Reading the interface between a minibinder and a ketopantoate reductase family protein

The target was a ketopantoate reductase family protein from Pseudonocardia sp., or possibly one domain of it: MRVVILGAGGLGSVLGGYLASTGVEVTLIGRPAQVDAIRRDGLRIVGRRGDMRITDNLRAVDRAAEATGPFDYFILGVKGKDTAQALEEAAPLRDAVATALSVQNTVEKDAKLVQWLGRDRVIGASTIEGGTLVEPGVVRNTLSAKVTAYFGELDGSTSSRVDAITAAFDTAGLPAEAVDCIEQVEWEKLAQIALAAAWSVTALGAVPGTSVFEGMEVPE

The starting design was a three-helix minibinder of 64 residues: SIEEAIKRMIEALKKQDHPDAKEIIENLRIILENIDEVIKMFEEDMSEDELVEMLMQFIAKKRQ

The two are predicted to dock like this:
Amino acid sequence: MRVVILGAGGLGSVLGGYLASTGVEVTLIGRPAQVDAIRRDGLRIVGRRGDMRITDNLRAVDRAAEATGPFDYFILGVKGKDTAQALEEAAPLRDAVATALSVQNTVEKDAKLVQWLGRDRVIGASTIEGGTLVEPGVVRNTLSAKVTAYFGELDGSTSSRVDAITAAFDTAGLPAEAVDCIEQVEWEKLAQIALAAAWSVTALGAVPGTSVFEGMEVPE
Amino acid sequence: SIEEAIKRMIEALKKQDHPDAKEIIENLRIILENIDEVIKMFEEDMSEDELVEMLMQFIAKKRQ
């Protein structure tokens, strides 16, 4: 399995590093400082799932044109204001990618990938994984949960490509589920963010907690 | 849609015997009443913590 991740910030590096640690061939596309550090020293992940350094199955490049395909999966994980510009810069990958998904927290994330690659090459995804860039080459995994990622066809059908990426995440220690209602799961994640805000305002006089989601994300 | 998901959360909260459920529901209704402005916040790729903080301030401002 070959995966390219656009965005080597905290989250993109956490996902890419854990996938690479189990033998998935990962290419990270990121800014020069992160790329240079990973090329020199590998990637270090610290935090919720312990401390590890990834040196195998992980490549870093600072331009999409340098990412050598083909890729089974493209993961859009950029942080920033302009996904359209990021996808424009990713144009060299367009013919090298079999399946695309976005781990962004935006309403339009899947639609933007569909405009870029066509509906047949896009699946839905939702993740509550957390990652922050500590320094170049070092990221902190900031969250772990019983199920941390969901994948599904936008039309709700079952597929081998959804099952394969789900299994790869699960094997990498990122517990994942394939679902037939991925768009609803994506909307429910955004609604859960809204709930966390609504709950925190209600409890505002108490203490601004660090783990708002852990205190609130229960009741199903 | 996000609106439908929030409405489902409101209905679920009405069924729970949580002491703060009424106030949490009020805050969720503020989000629904301003849903277009809230959706624009989700157009920026921010972390979950950043989005929560921004929405908290938004709700607090609307309640004033």
């Amino acid at each position: 399995m070959r995966v390219v991740i656009l965005g080597a910030g905290g989250l993109g590096s956490v996902l890419g590093g854990y996938l690479a640690s189990t033998g998935v061939e990962v290419t990270l596309i990121g800014r020069p400082a992160q790329v240079d550090a990973i090329r020199r020293d590998g990637l270090r992940i610290v935090g919720r799932r312990g401390d590890m350094r990834i040196t195998d199955n992980l490549r870093a490049v600072d331009r999409a044109a340098e990412a050598t395909g083909p890729f089974d999966y493209f993961i859009l994980g950029v942080k920033g204001k302009d996904t359209a510009q990021a996808l424009e810069e990713a144009a060299p990958l367009r013919d090298a990618v079999a399946t695309a998904l976005s781990v962004q927290n935006t309403v339009e994330k899947d639609a933007k990938l569909v405009q870029w690659l066509g509906r047949d090459r896009v699946i839905g995804a939702s993740t509550i994984e957390g990652g922050t860039l500590v320094e170049p080459g070092v990221v902190r995994n900031t969250l772990s949960a019983k199920v941390t990622a969901y994948f599904g066809e936008l039309d709700g059908s079952t597929s081998s490509r959804v099952d394969a990426i789900t299994a790869a995440f699960d094997t990498a220690g990122l517990p994942a589920e394939a679902v037939d209602c991925i768009e609803q799961v994506e909307w429910e994640k955004l609604a859960q963010i809204a709930l966390a805000a609504a709950w925190s305002v209600t409890a505002l006089g108490a203490v601004p907690g660090t783990s708002v989601f852990e205190g609130m994300e229960v009741p199903e | 849609s996000i609106e439908e998901a929030i409405k489902r959360m409101i209905e679920a909260l009405k069924k729970q015997d949580h002491p703060d459920a009424k106030e949490i529901i009020e805050n969720l209704r503020i989000i629904l009443e301003n849903i277009d402005e809230v959706i624009k916040m989700f157009e920026e790729d921010m972390s979950e913590d950043e989005l929560v903080e921004m929405l908290m301030q938004f709700i607090a401002k609307k309640r004033q």

The site centered on a largely nonpolar helical stretch of the target, from Trp187 to Thr202, with a charged residue at Lys189 and loops around Lys79 and Asn105 alongside. All structures and changes in binding described here were computed, and none was measured. Each candidate was compared with the parent, the best design up to that point. Mutations always refer to the binder.

The first candidate carried p.Met56Ala, in helix 3, where methionine lay against the target's Ala197, Ser200 and Val201. Predicted affinity increased, and this became the parent. Alanine kept only the contact with Ala197, while binder Ile39 now reached target Val107. Removing a long, flexible side chain may have let the helices settle more comfortably.

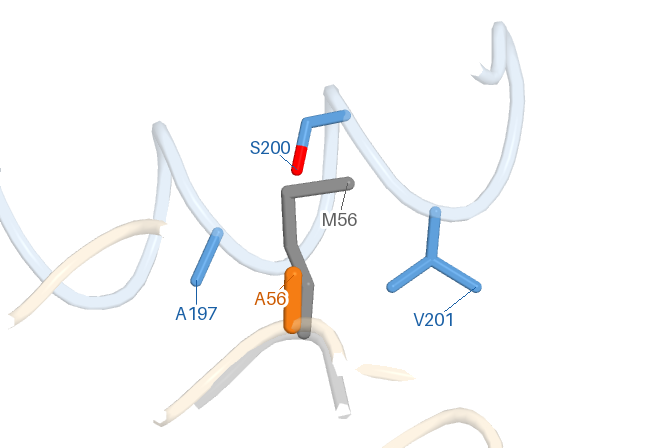
Position 56 in p.Met56Ala, with the old side chain gray, the new one orange, and the target's Ala197, Ser200 and Val201 blue. Each close-up shows one of several predicted models, with close polar atoms joined by dashes; a bond that most other predictions lack is treated as absent in the text.

Next came p.Gln16Ser, in the loop after helix 1, where glutamine only grazed target Met216. Predicted binding was essentially unchanged, and the parent stayed. Serine found no lasting partner, but there had probably been little to lose.

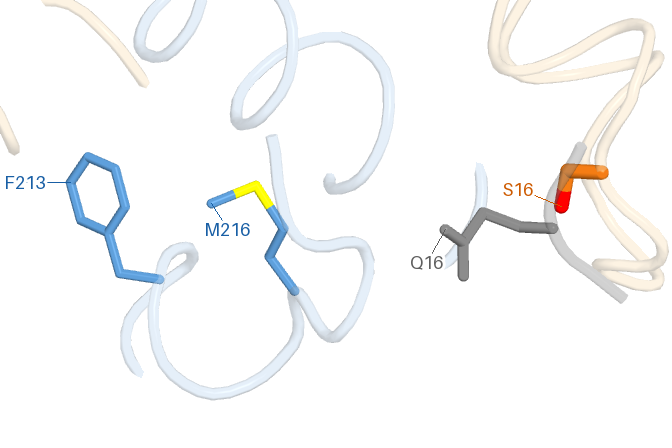
The p.Gln16Ser mutation near target Phe213 and Met216.

In helix 2, p.Ile24Val + p.Phe42His changed an isoleucine resting on target Trp199 and a phenylalanine resting on Leu190 and Ile193. This candidate ranked worse and was dropped. Valine still touched Trp199. Histidine kept Leu190 and hydrogen-bonded to the backbone of target Asn105, but lost Ile193. A smaller, more polar ring may have covered this nonpolar patch poorly, although the valine could share the blame.

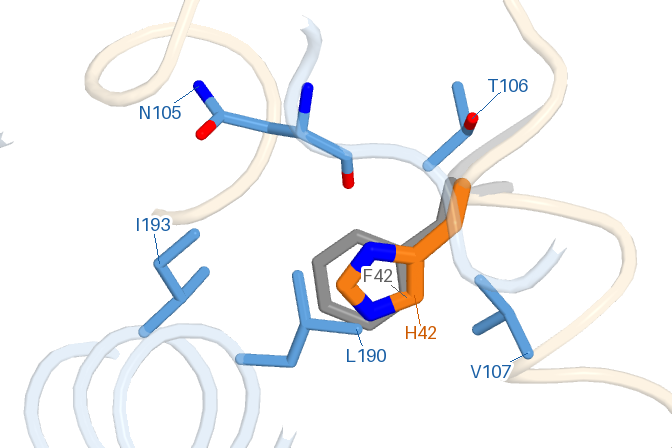
The p.Phe42His mutation with target Asn105, Val107, Leu190 and Ile193.

At the binder's amino terminus, p.Ser1Ile replaced a serine that just brushed target Trp187. Predicted affinity fell sharply. Isoleucine settled against the target's Gln184 and Trp187, but binder Ala5 lost Trp187 and Glu188, and binder Ile6 lost Ala191. The added bulk seems to have displaced helix 1.

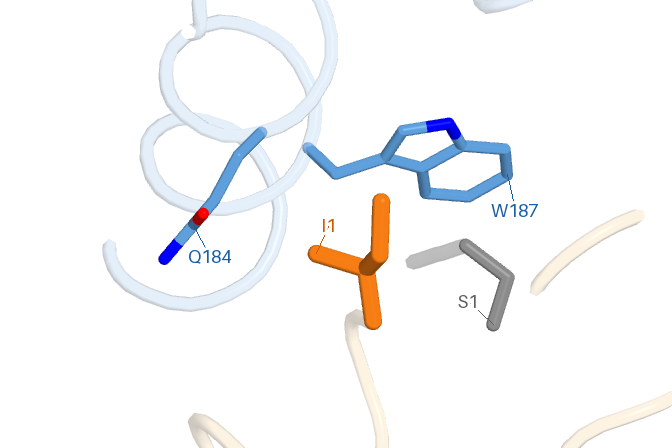
The p.Ser1Ile mutation beside target Gln184 and Trp187.

With p.Leu13Trp + p.Phe42Tyr, the changes fell on a helix 1 leucine touching target Met216 and, again, on the phenylalanine over Leu190 and Ile193. The predicted effect was positive, and both were carried forward. Tryptophan spread across the target's Leu195, Trp199, Glu217 and Pro219. Tyrosine retained the phenylalanine's partners, added Val107 and hydrogen-bonded to the backbone of Leu190. Either could have helped, and this comparison alone could not separate them.

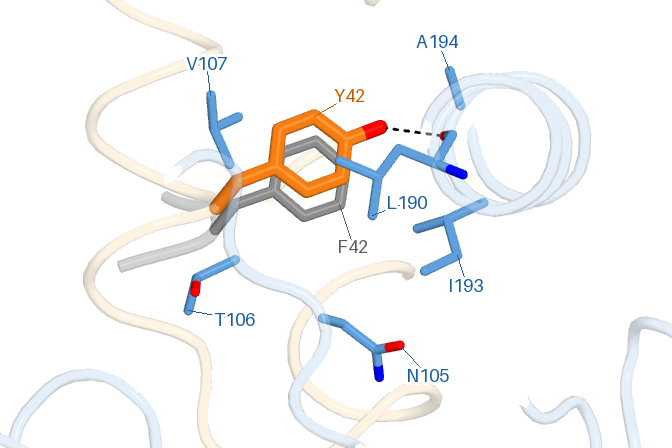
The p.Phe42Tyr mutation among target Val107, Leu190, Ile193 and Ala194.

The candidate p.Tyr42Arg + p.Glu48Lys replaced that tyrosine along with a helix 3 glutamate, which hydrogen-bonded to target Asn105 and formed a salt bridge with Lys189. It ranked far worse, and the complex could not be modelled reliably. Chemistry suggests that a lysine would repel Lys189 and that arginine would suit the nonpolar patch badly, but neither was tested alone.

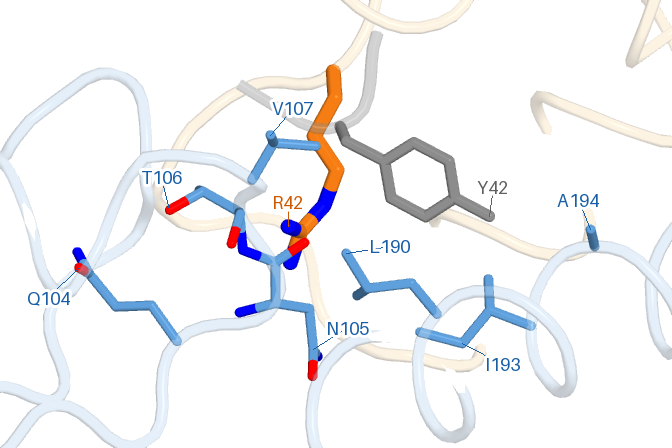
The p.Tyr42Arg mutation, laid onto the parent's pose, with target Asn105, Val107, Leu190 and Ile193.

Then p.Trp13Leu restored the original residue where tryptophan had been covering the target's Leu195, Trp199, Glu217 and Pro219. The ranking hardly moved, so the parent kept tryptophan. Leucine made only glancing contact with Leu195 and Phe213. Since this candidate still had Tyr42, the tyrosine was the likelier source of the earlier gain.

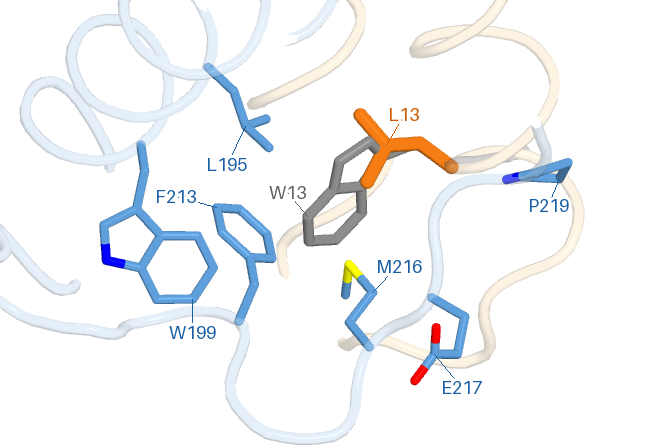
The p.Trp13Leu mutation with target Leu195, Trp199, Phe213, Glu217 and Pro219.

The mutation p.Glu48Asp shortened the acidic side chain that engaged target Asn105 and Lys189. Predicted affinity rose, making this the new parent. Aspartate preserved the hydrogen bond and salt bridge and also touched target Phe213. Nearby, binder Leu51 gained Asn105 and binder Val52 gained Ile193. The same charge on a shorter, less flexible arm probably allowed helix 3 to fit more closely.

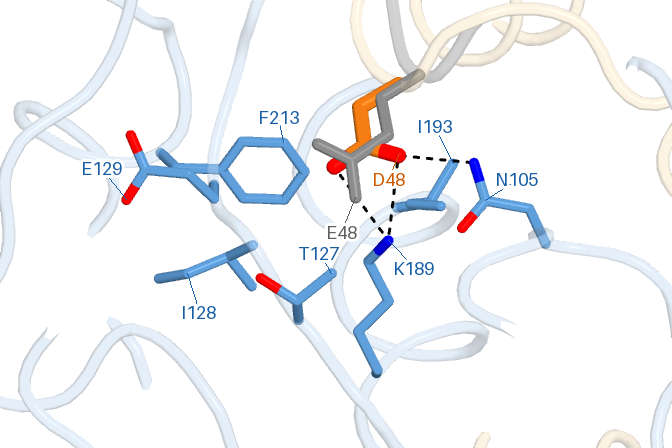
The p.Glu48Asp mutation with target Asn105, Lys189, Ile193 and Phe213.

In p.Ile2Val + p.Asn27Arg, the outgoing isoleucine, in helix 1, touched target Trp187 and Leu190. The asparagine, in helix 2, lay against Ala198 and Val201 and hydrogen-bonded to the Ala198 backbone. Predicted binding was greatly reduced. Arginine reproduced the asparagine's contacts, but valine no longer reached Trp187, and binder Ala5 and Ile6 each lost a partner. Helix 1 may have loosened, though either mutation could have been responsible.

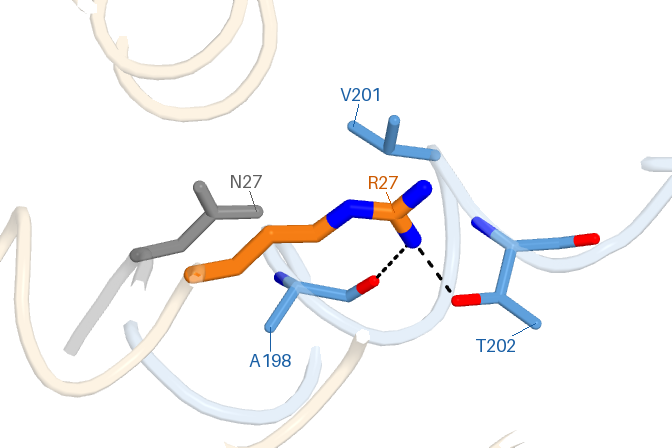
The p.Asn27Arg mutation beside target Ala198, Val201 and Thr202.

Toward the end of helix 3, p.Ala60Arg replaced an alanine with no regular target partner. The predicted effect was about neutral, and alanine was retained. Arginine reached target Val201, but such a peripheral contact apparently added little.

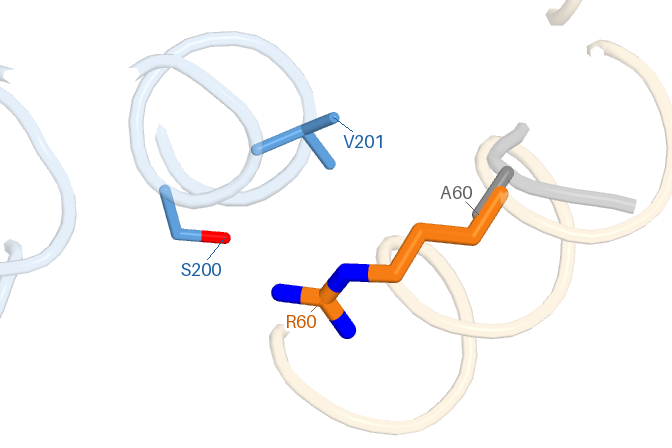
The p.Ala60Arg mutation near target Ser200 and Val201.

Position 2 was then changed alone, with p.Ile2Leu swapping the isoleucine on target Trp187 and Leu190 for its isomer. This ranked about level with the parent, which stayed. Leucine held both partners, suggesting that either shape would serve at this size.

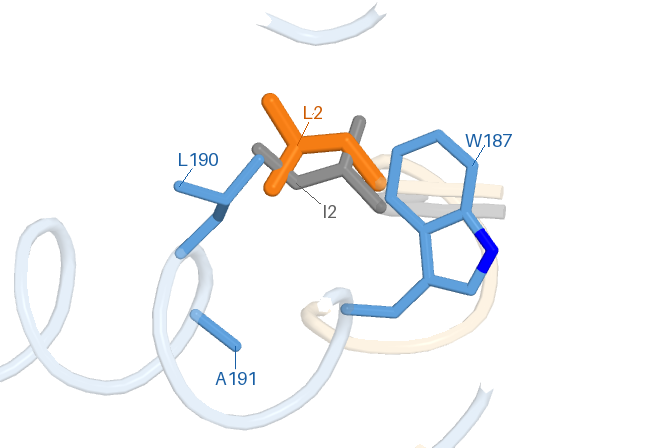
The p.Ile2Leu mutation with target Trp187, Leu190 and Ala191.

In helix 3, p.Leu51Phe enlarged a side chain lying against target Asn105 and Ile193. Predicted affinity decreased steeply. Phenylalanine kept Ile193 but traded Asn105 for Leu190, and binder Tyr42 lost its hydrogen bond to the Leu190 backbone. The new ring probably intruded on space that the tyrosine needed.

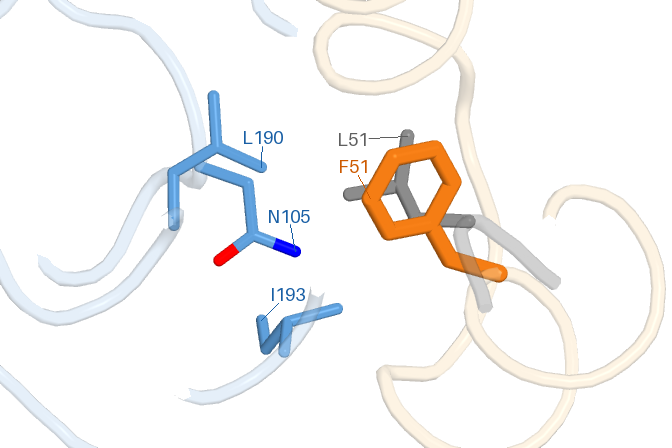
The p.Leu51Phe mutation with target Asn105, Leu190 and Ile193.

The pair p.Ile6Phe + p.Glu43Ile altered a helix 1 isoleucine on target Ala191 and Ala194, and a helix 2 glutamate that touched Thr106 and hydrogen-bonded to the Val107 backbone. The predicted effect was strongly negative, and no trustworthy arrangement of the complex emerged. Phenylalanine may have been too large for the alanine surface, and an isoleucine side chain cannot hydrogen-bond, but their separate costs remained unknown.

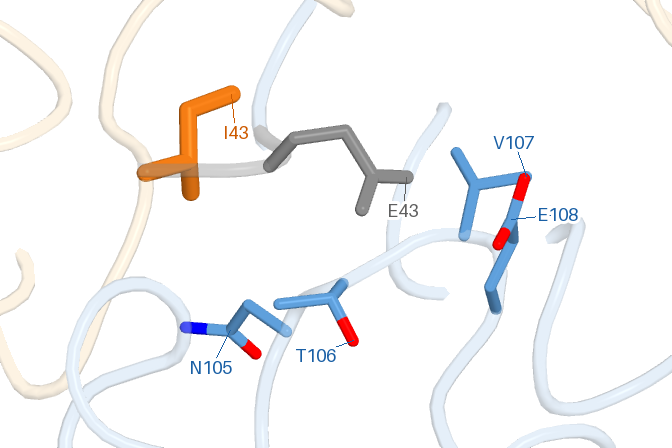
The p.Glu43Ile mutation, laid onto the parent's pose, beside target Thr106, Val107 and Glu108.

With p.Ile24Leu, the helix 2 residue resting on target Trp199 was changed by itself. Predicted affinity fell. Yet leucine touched more of the target, adding Ala198, Thr202 and Leu204. The contacts did not explain the loss, a reminder that wider contact need not mean a better fit.

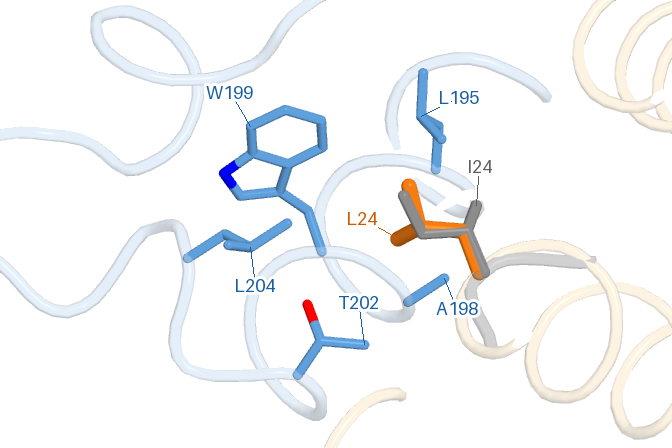
The p.Ile24Leu mutation with target Ala198, Trp199, Thr202 and Leu204.

Back in helix 1, p.Ile6Pro replaced the isoleucine over target Ala191 and Ala194. The candidate ranked much worse. Proline held no consistent contact, while binder Ala5 lost Trp187 and binder Met9 lost Gln192. Proline lacks the backbone hydrogen that helical bonding requires, so it probably distorted the helix as well as removing a nonpolar contact.

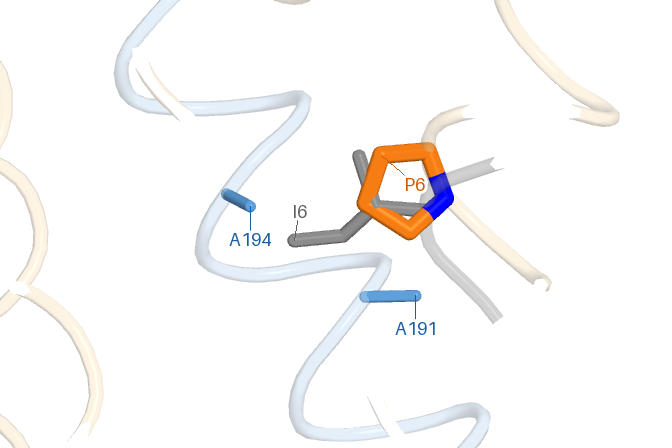
The p.Ile6Pro mutation opposite target Ala191 and Ala194.

The reversion p.Trp13Leu came up again, now in the parent with Asp48, where tryptophan touched target Leu195, Glu217 and Pro219. Predicted binding was once more about the same, and tryptophan stayed. Leucine merely skimmed Leu195, Val212 and Met216, and binder Ala12 and Gln16 lost Pro219. This edge of the site seemed to contribute little.

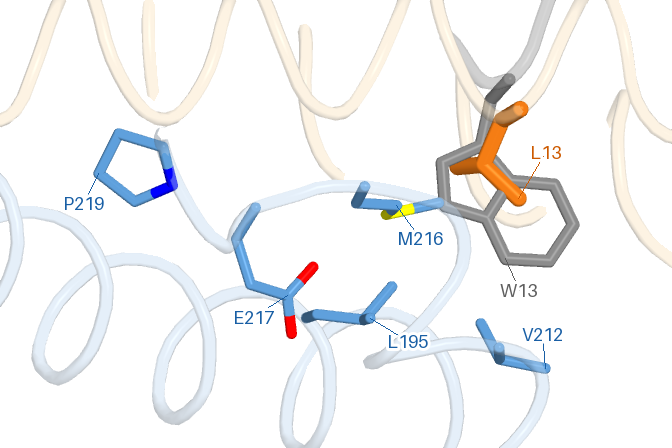
The p.Trp13Leu mutation with target Leu195, Val212, Met216, Glu217 and Pro219.

In the middle of helix 3, p.Val52Phe replaced a valine seated on target Ile193, Ala196 and Ala197. Predicted affinity dropped markedly. Phenylalanine gave up Ile193 and extended toward Ser200 and Val212, while several helix 1 contacts disappeared. The ring was probably too bulky for this close approach and shifted the whole binder.

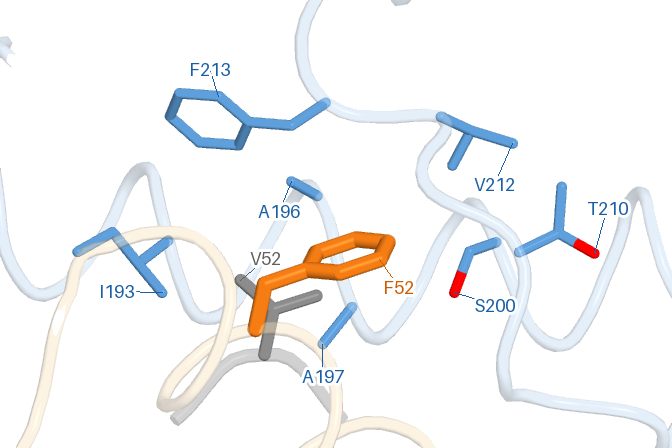
The p.Val52Phe mutation with target Ile193, Ala196, Ala197, Ser200 and Val212.

In helix 2, p.Ile39Pro changed the residue touching target Val107. The predicted effect was large and negative. Proline still touched Val107, so the contacts offered no explanation. Strain in the helix leading to binder Tyr42 and Glu43 was a plausible cause.

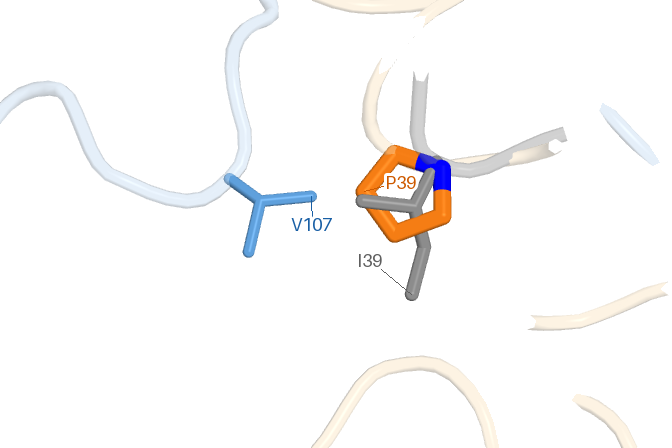
The p.Ile39Pro mutation beside target Val107.

The best design overall therefore carried p.Leu13Trp + p.Phe42Tyr + p.Glu48Asp + p.Met56Ala. It ranked far better than the start, and its interface was predicted with confidence.

Its sequence was: SIEEAIKRMIEAWKKQDHPDAKEIIENLRIILENIDEVIKMYEEDMSDDELVEMLAQFIAKKRQ

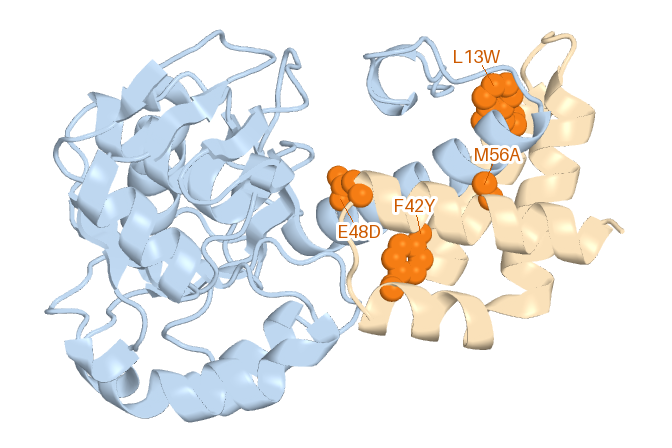
The final complex, with the target pale blue, the binder pale orange, and the side chains that differ from the start as orange spheres.

What the predictions favored against this target was a close nonpolar fit along its helical stretch, with polar contacts at the neighboring loop. Binder Tyr42 supplied an aromatic ring for target Leu190 and Ile193 and a hydrogen bond to the backbone. Position 48 did best with a short acid, facing target Lys189 and Asn105. Aliphatic side chains carried the packing: isoleucine or leucine at 2, isoleucine at 6 and 24, leucine at 51, valine at 52 and just an alanine at 56. Binder Met9, Asn27, Leu28, Glu43, Asp45 and Ile59 also lined the interface, though none was tested alone. Positions 13, 16 and 60 tolerated the changes tried.

The predictions argued against aromatic bulk at 51 and 52, isoleucine at the amino terminus, leucine at 24, and proline within the helices. Less certainly, because the evidence came from paired mutations, they also disfavored histidine or arginine at 42, phenylalanine at 6, and a positive charge facing target Lys189.